# A nanobody against the ribosomal silencing factor RsfS

The target was the ribosomal silencing factor RsfS from Planctomycetaceae.

Target sequence: MQTTNGDTEISQPEMDHSREEQLRESRKNAIRCARVADEYKCKDVVVLDMSTVTPIVDFFVLGTGITPRQMRAAADESDRVLEQTGNGRIGMEGRDSNVWVLNDYGDIVLHLFSSEAREMYNLEGLWADAKLVDWKTEEAE

Starting nanobody, with each chain numbered sequentially and no antibody numbering scheme: QVQLVESGGGLVQVGGSLRLSCVVSGSVFDLLIIGWYRQAPGKRREMVADITKNGKTKYAGSVKGRFTISRDNAKKTSYLQMNNVKPEDTGVYYCRLFFLRFYWGQGTQVTVSS

Here is the predicted structure of the unmutated complex.
């Protein structure tokens, strides 16, 4: 007789997620990242909805930091918050950078820049067709 | 799908010059932001230079005035001109492309000798 979780339900449920549900979850997580950046005093925090622009990434979260330590701390906290939702980091670049720190979560990419780098790289301009998410007022849960 | 191939590395004498090339291939690109990074033995990979689609550049302080990054959008190629090289320029040089996320080449070795 089976007395264990040998019949694990986890192997089946994820196949039923719709694209709309996945986007709702991705949106909540992007808002969580934005709120983390704001809590760590990053400026000009922006969430771009990339889901209508490309099939590759759903959201960008952008922020401007003052110091490398601040940007690293904000990025590390985003990792902890998203790990709790099952959306862990799959890539990371520039962890100790004073220019551009990037955490890649697959569906969400967090970008933290120095002020000069924010203006120079101008991701908002490159992706001007992406819609803004009102992360301050929209509920993330 | 996206491939970055560096070339032009090798042995160069202190004070000499070397030109690195990075050719980007794949089905999905405009070159948005392309750069050069390096890793010396025992150190983390660090930025050397970045260049945007409109030609704006950023350099590490240690190479400013000696190295020049450029790009040829028609050939999907970036160049790093290294002049007046120093022993501390020794390392593996990687090409990096930003398009929605980062992509990396395999690297090319640069060794500065006396």
């Amino acid at each position: 007789m089976q007395t264990t979780n040998g019949d694990t339900e986890i192997s089946q449920p994820e196949m039923d997620h719709s694209r709309e549900e996945q986007l709702r979850e991705s949106r909540k997580n992007a808002i969580r990242c934005a709120r983390v950046a704001d809590e760590y005093k990053c400026k000009d925090v922006v969430v771009l909805d990339m889901s209508t622009v490309t099939p590759i990434v759903d959201f960008f979260v952008l922020g401007t930091g003052i110091t490398p330590r601040q940007m690293r701390a904000a990025a590390d906290e985003s990792d902890r918050v998203l790990e709790q939702t099952g959306n862990g980091r799959i890539g990371m670049e520039g962890r100790d950078s004073n220019v551009w720190v990037l955490n890649d979560y697959g569906d969400i990419v967090l970008h933290l820049f120095s002020s000069e780098a924010r203006e120079m790289y101008n991701l908002e301009g490159l992706w001007a067709d992406a819609k803004l998410v009102d992360w301050k007022t929209e509920e993330a849960e | 799908q996206v491939q970055l191939v560096e070339s032009g590395g090798g042995l160069v004498q202190v004070g000499g010059s070397l030109r690195l090339s990075c050719v980007v291939s794949g089905s999905v690109f405009d070159l948005l932001i392309i750069g050069w990074y390096r890793q010396a033995p025992g150190k983390r990979r660090e930025m050397v230079a970045d260049i945007t689609k409109n030609g704006k550049t950023k350099y590490a302080g240690s190479v400013k005035g000696r190295f020049t990054i450029s790009r040829d959008n028609a050939k999907k190629t970036s160049y790093l001109q290294m002049n007046n090289v120093k022993p501390e320029d020794t390392g593996v040089y990687y090409c990096r492309l930003f398009f929605l996320r980062f992509y990396w080449g395999q690297g090319t070795q640069v060794t500065v000798s006396s």

Every structure and binding outcome described here came from computation, not from experiment.

## Around the three CDR loops

Trial 1 introduced T52I and R101E into the starting nanobody, the first template, and predicted binding was greatly weakened. In the template, binder Thr52 in CDR2 lay against target Met120 and Tyr121. Binder Arg101 in CDR3 formed a salt bridge with target Asp104 and a hydrogen bond to the backbone of target Gly106. The variant could not be placed reliably, so its contacts were unknown. A glutamate facing an aspartate would plausibly turn attraction into repulsion, although T52I may also have contributed.

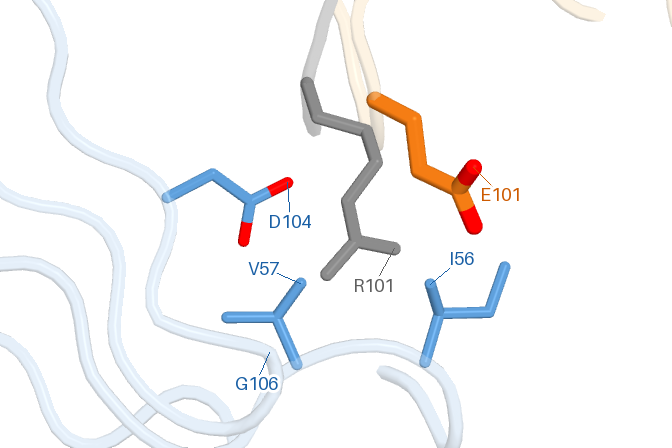
R101E laid onto the template's pose near target Ile56, Asp104 and Gly106, with the old side chain gray, the new one orange and target residues blue. In every panel, a dashed line is a polar contact in that particular model; a bond that most other predictions lack is treated as absent in the text.

Trial 2 combined L32F, T52L and F98L, which, put simply, were predicted to make the nanobody stick less tightly. Binder Phe98 had nestled among target Phe60, Trp100, Leu102, His111 and Leu123, whereas leucine reached only Trp100. Binder Phe32 added target Leu126 to that position's contact with Trp127, and binder Leu52 kept the threonine's partners. Elsewhere, binder Arg44 lost its salt bridge to target Asp96, and binder Lys58 left target Val99. An underfilled hydrophobic pocket seemed the likeliest cause, though F98L was not tested alone.

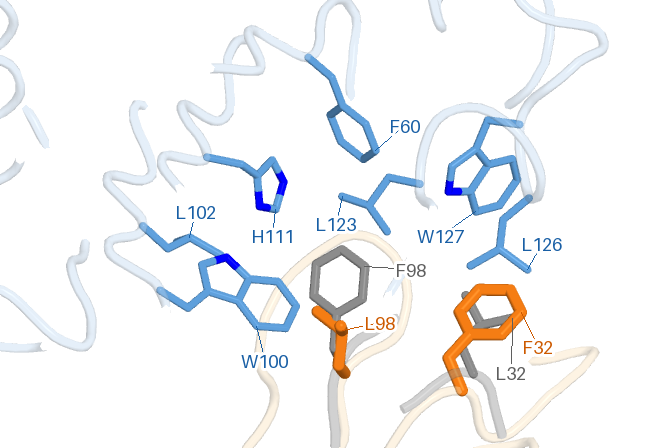
F98L and L32F with target Phe60, Trp100, Leu102, His111, Leu123, Leu126 and Trp127.

For trial 3, K58R, the model reported essentially unaltered binding, and the template stayed as it was. Like the lysine, binder Arg58 rested on target Val99 and Met120, and it added a hydrogen bond to target Tyr121. Both side chains have long hydrocarbon stems, which probably explained the shared packing. A new hydrogen bond need not bring a gain, since its partners must give up bonds to water.

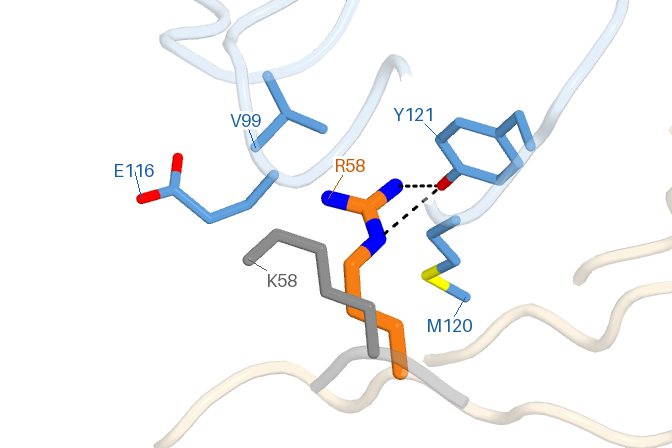
K58R with target Val99, Met120 and Tyr121.

In trial 4, the calculations indicated that L32F, D50F and R101L together strongly disfavored complex formation. No dependable structure emerged. In the template, binder Leu32 touched target Trp127, binder Asp50 accepted a hydrogen bond from target Tyr121, and binder Arg101 paired with target Asp104. Phenylalanine and leucine could make neither polar interaction, suggesting that extra hydrophobic surface was a poor substitute for matched polar partners.

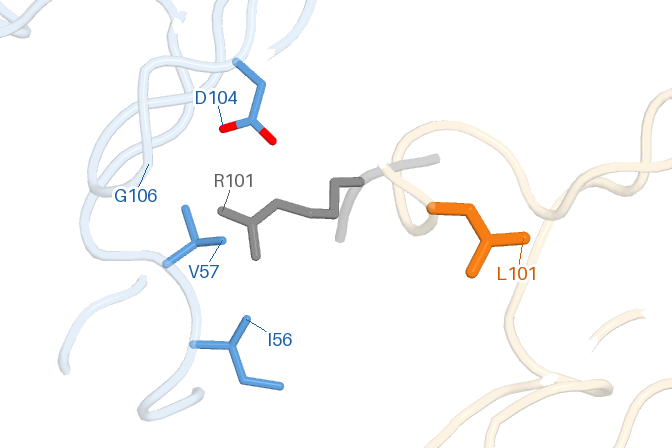
R101L laid onto the template's pose near target Ile56, Val57, Asp104 and Gly106.

## CDR3 and the CDR2 flank

When trial 5 introduced L100A, predicted binding improved, and this variant became the template. Binder Leu100 had touched target Thr54, Ile56 and Trp127, while alanine kept only Ile56. However, neighboring binder Phe99 now met target Ile56 and Trp127, and binder Ile33 reached target Leu126. Binder Lys58 lost target Met120, and binder Phe98 lost target Leu102. Removing the leucine may have let the loop settle more favorably, a reminder that a mutation can act through its neighbors.

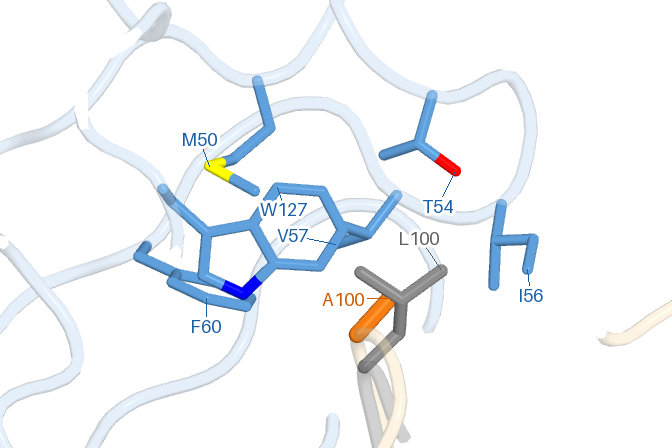
L100A with target Thr54, Ile56, Val57 and Trp127.

Trial 6 paired D50Q with T57S, and the nanobody was predicted to hold the target far less tightly. Binder Asp50 had packed against and hydrogen-bonded to target Tyr121, while binder Thr57 only grazed target Met120. The variant had no trustworthy placement. Suspicion fell mainly on D50Q, because glutamine is longer than aspartate and uncharged, and might not meet the tyrosine hydroxyl at a suitable distance and angle.

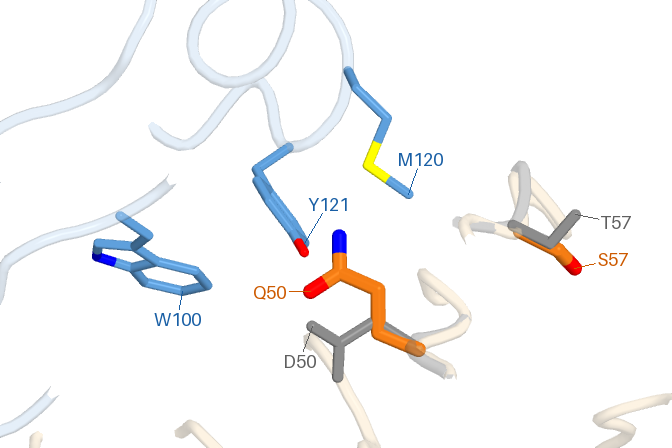
D50Q and T57S laid onto the template's pose near target Trp100, Met120 and Tyr121.

For trial 7, with K58M, F98L and F102L, the model returned severely impaired binding. In the template, binder Lys58 touched target Val99, binder Phe98 filled its pocket, and binder Phe102 lay against target Glu93, Trp100 and Leu102. The new contacts were too uncertain to read. F98L had now appeared in two poorer variants, consistent with a need for the larger ring, but both carried other mutations.

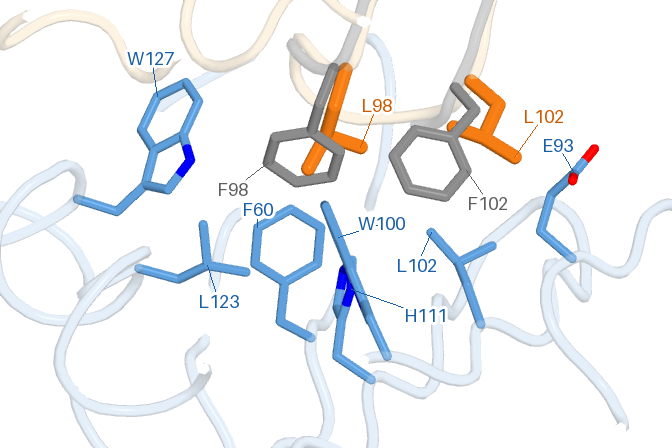
F98L and F102L with target Phe60, Glu93, Trp100, Leu102, His111 and Leu123.

In trial 8, the calculations indicated that F99I with A100Q was roughly neutral toward complex formation, so neither was kept. Binder Ile99 gave up the phenylalanine's contact with target Ile56, but stayed on target Trp127 and made a backbone hydrogen bond to it. Binder Gln100 hydrogen-bonded to target Thr54 and touched Ile56, Val57 and Trp127 as well. There was evidently room for more than alanine, though gains and losses may have canceled.

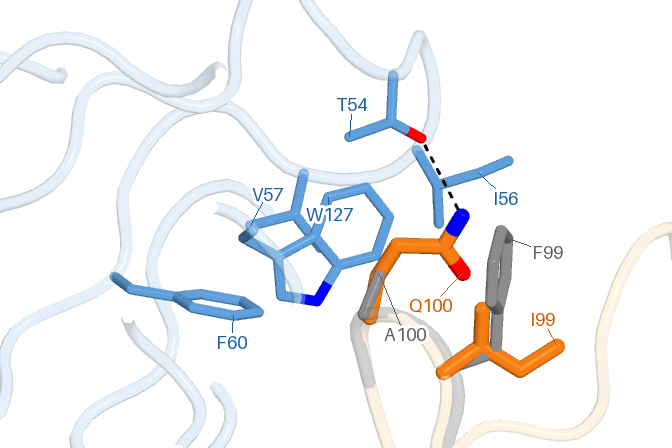
A100Q and F99I with target Thr54, Ile56, Val57 and Trp127.

## CDR1 and its surroundings

When trial 9 brought L32R, K58R and Y103K into the template, predicted binding fell sharply, and no reliable complex was found. Binder Leu32 had rested on target Trp127 and binder Lys58 on target Val99, while binder Tyr103 only brushed target Ile56. Since K58R alone had been neutral in the earlier template, the two added positive charges were the stronger suspects. Either could have been costly beside a hydrophobic surface.

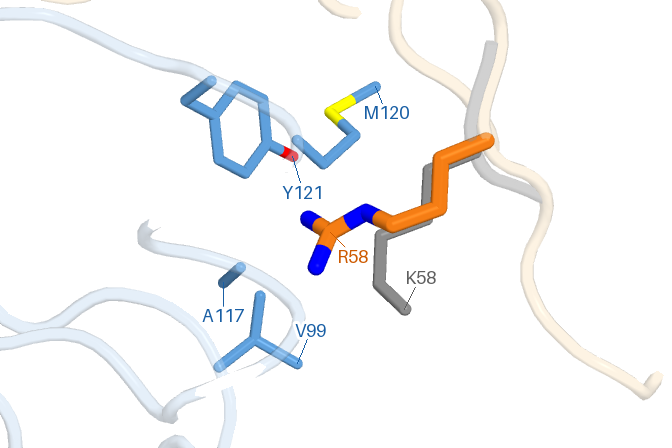
K58R laid onto the template's pose near target Val99, Met120 and Tyr121.

Trial 10 made the single mutation I33N, which in plain terms left the nanobody with a much looser predicted grip. Binder Ile33 had spanned target Trp100, Tyr121 and Leu126. Asparagine retained only Tyr121, and a regained contact between binder Lys58 and target Met120 did not compensate. Isoleucine and asparagine are not far apart in size, so the loss probably reflected chemistry: a polar amide suits a patch of rings and hydrocarbon poorly.

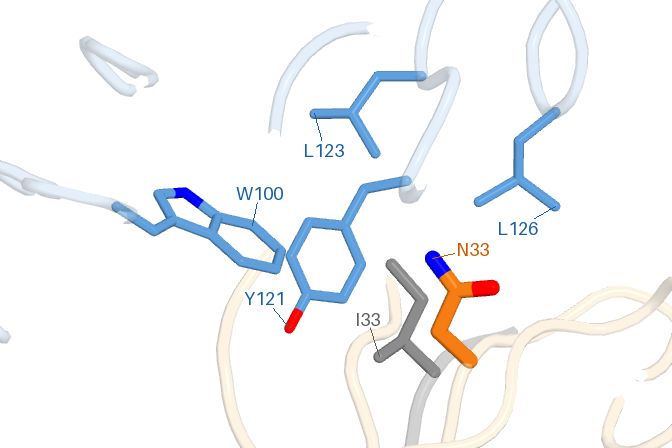
I33N with target Trp100, Tyr121, Leu123 and Leu126.

## The C-terminal side of CDR3

For trial 11, F102Y with Y103R, the model showed heavily impaired binding. Binder Phe102 had contacted target Glu93, Trp100 and Leu102, while binder Tyr103 sat at the margin near target Ile56. Without a credible structure for the variant, the contacts could not say whether the added hydroxyl or the positive charge was responsible.

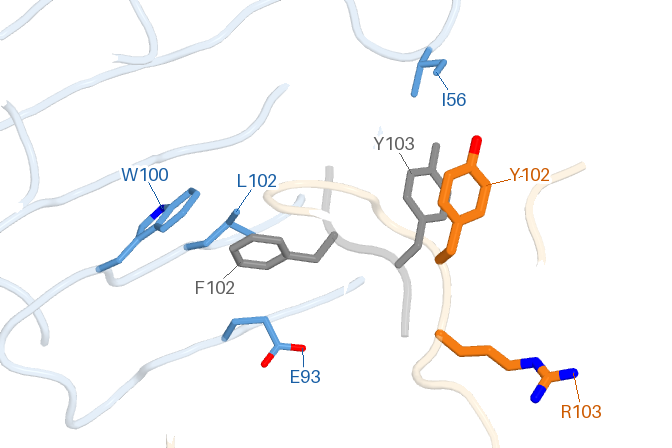
F102Y and Y103R laid onto the template's pose near target Ile56, Glu93, Trp100 and Leu102.

In trial 12, the calculations indicated that F102V made little difference to complex formation, and the template was retained. Binder Val102 kept target Glu93 but lost Trp100 and Leu102. Meanwhile binder Arg96 formed a salt bridge with target Glu93, binder Phe98 recovered target Leu102, and binder Ala100 reached target Trp127. The ring at binder position 102 thus appeared dispensable, perhaps because nearby residues made up for it.

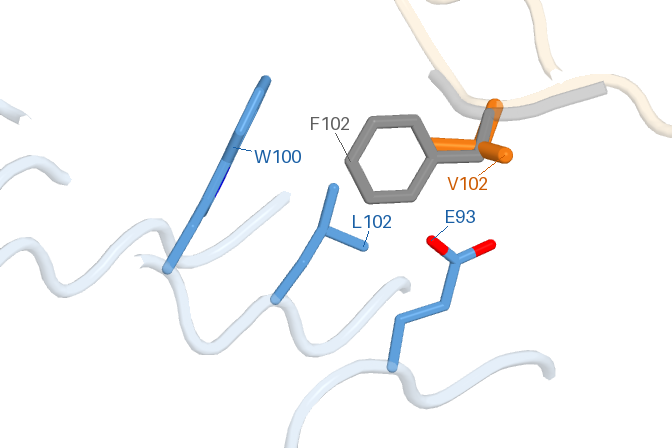
F102V with target Glu93, Trp100 and Leu102.

When trial 13 introduced K58G, R101N and Y103A, predicted binding was greatly reduced, and the variant's position on the target was uncertain. In the template, binder Arg101 bridged to target Asp104 and hydrogen-bonded to the backbones of target Ile56 and Gly106. A short, neutral asparagine was unlikely to do all of this. Removing binder Lys58 from target Val99 and trimming binder Tyr103 may have added to the loss.

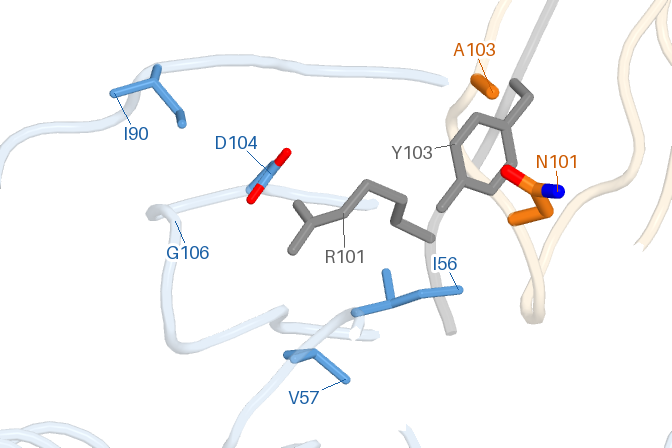
R101N and Y103A with target Ile56, Val57, Asp104 and Gly106.

## Across the target's strands and helices

Trial 14 combined K58P and F102P, which, put simply, were predicted to make the nanobody stick more tightly. Both entered the template. Binder Pro58 lay against target Met120 and Tyr121 instead of Val99, and binder Pro102 kept target Glu93 and Leu102 while releasing Trp100. As with valine at that position, binder Arg96 paired with target Glu93 and binder Phe98 regained target Leu102. Binder Phe99 added a backbone hydrogen bond to target Trp127, and binder Thr52 lost target Met120. Proline restricts the backbone and may have steadied a suitable shape, but neither mutation could be credited alone.

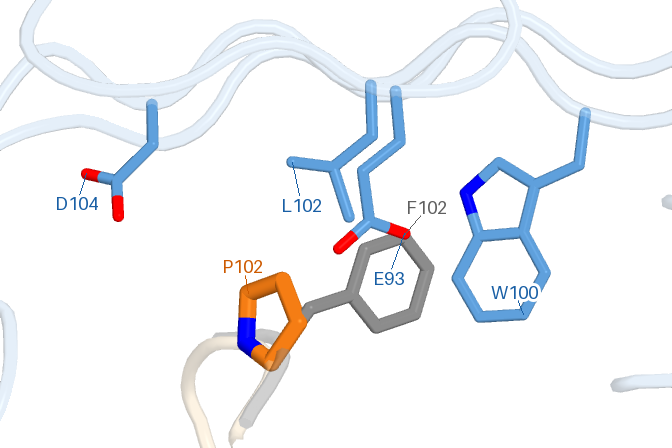
F102P with target Glu93, Trp100, Leu102 and Asp104.

For trial 15, with F29Q, K56N and Y103E, the model reported improved binding, and all three were carried forward. Binder Asn56 preserved the lysine's packing on target Met120 and added a hydrogen bond to its backbone. Binder position 29 had no stable target contact before or after, and binder Glu103 lost the tyrosine's faint touch on target Ile56. Elsewhere, binder Met47 met target Val99 and binder Arg96 met target Trp100, while binder Arg101 stopped packing against target Gly106. The new hydrogen bond was a plausible contributor, but the contacts did not reveal what F29Q or Y103E did.

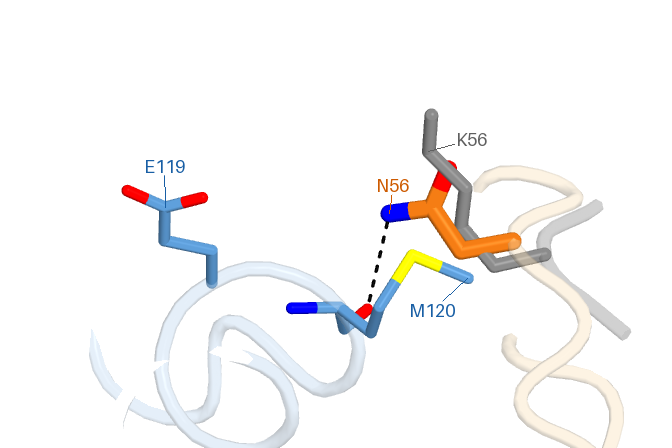
K56N with target Glu119 and Met120.

In trial 16, the calculations indicated that I33M with F99Y strongly disfavored the complex. Binder Met33 kept target Trp100 and Tyr121 but exchanged Leu126 for Leu123. Binder Tyr99 retained the backbone hydrogen bond to target Trp127, yet no longer packed against it or Ile56. Binder Leu32 also left target Leu126 and Trp127, and binder Met47 left target Val99. New contacts from binder Thr52 to target Met120 and binder Lys53 to target Leu126 did not make up the difference. These seemingly conservative mutations may have shifted the loops off the surface around target Trp127.

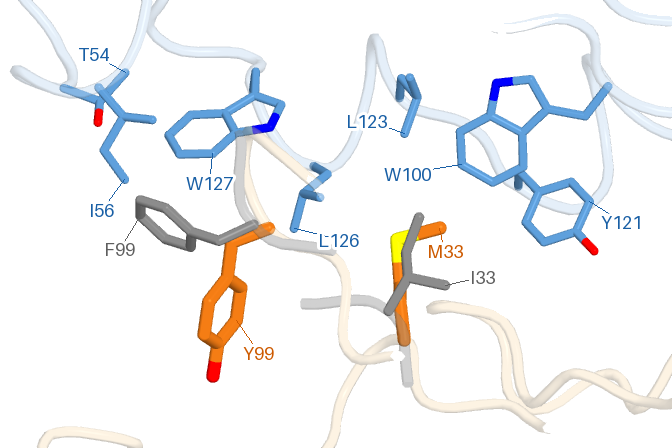
I33M and F99Y with target Ile56, Trp100, Tyr121, Leu123, Leu126 and Trp127.

## The interface as a whole

The best design was the template from trial 15, carrying F29Q, K56N, K58P, L100A, F102P and Y103E. Its predicted binding was far better than that of the starting nanobody, and its interface was modelled with confidence.

Final sequence: QVQLVESGGGLVQVGGSLRLSCVVSGSVQDLLIIGWYRQAPGKRREMVADITKNGNTPYAGSVKGRFTISRDNAKKTSYLQMNNVKPEDTGVYYCRLFFARPEWGQGTQVTVSS

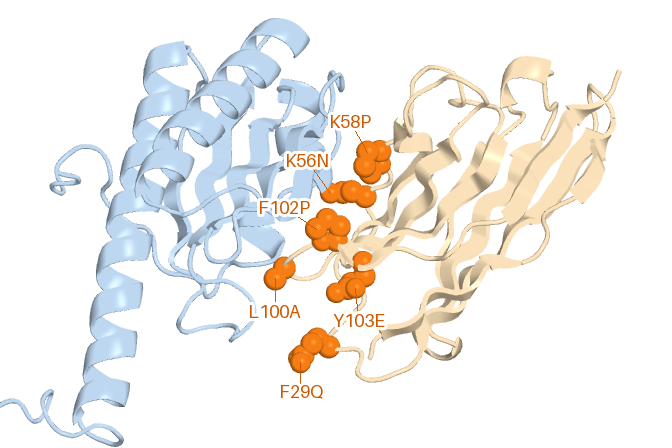
The final complex, with the target pale blue, the binder pale orange and side chains that differ from the start as orange spheres.

The predictions favored a well-fitted hydrophobic center. Binder Phe98 supplied a large ring for the pocket of target Phe60, Trp100, Leu102, His111 and Leu123. Binder Ile33 offered a branched, nonpolar side chain to target Trp100, Tyr121 and Leu126, while binder Leu32 and Phe99 covered target Trp127.

Around that center, they favored matched polar partners: binder Asp50 with target Tyr121, binder Asn56 with the backbone of target Met120, and binder Arg101, Arg96 and Arg44 with target Asp104, Glu93 and Asp96, respectively. Bulk was not needed everywhere. Alanine did better than leucine at binder position 100, and prolines at binder positions 58 and 102 helped as a pair.

The predictions argued most directly against a polar side chain such as asparagine at binder position 33. They also disfavored binders that shrank Phe98, replaced Asp50 or Arg101, placed a positive charge at position 103, or combined I33M with F99Y, although those warnings came from mutations tested in groups.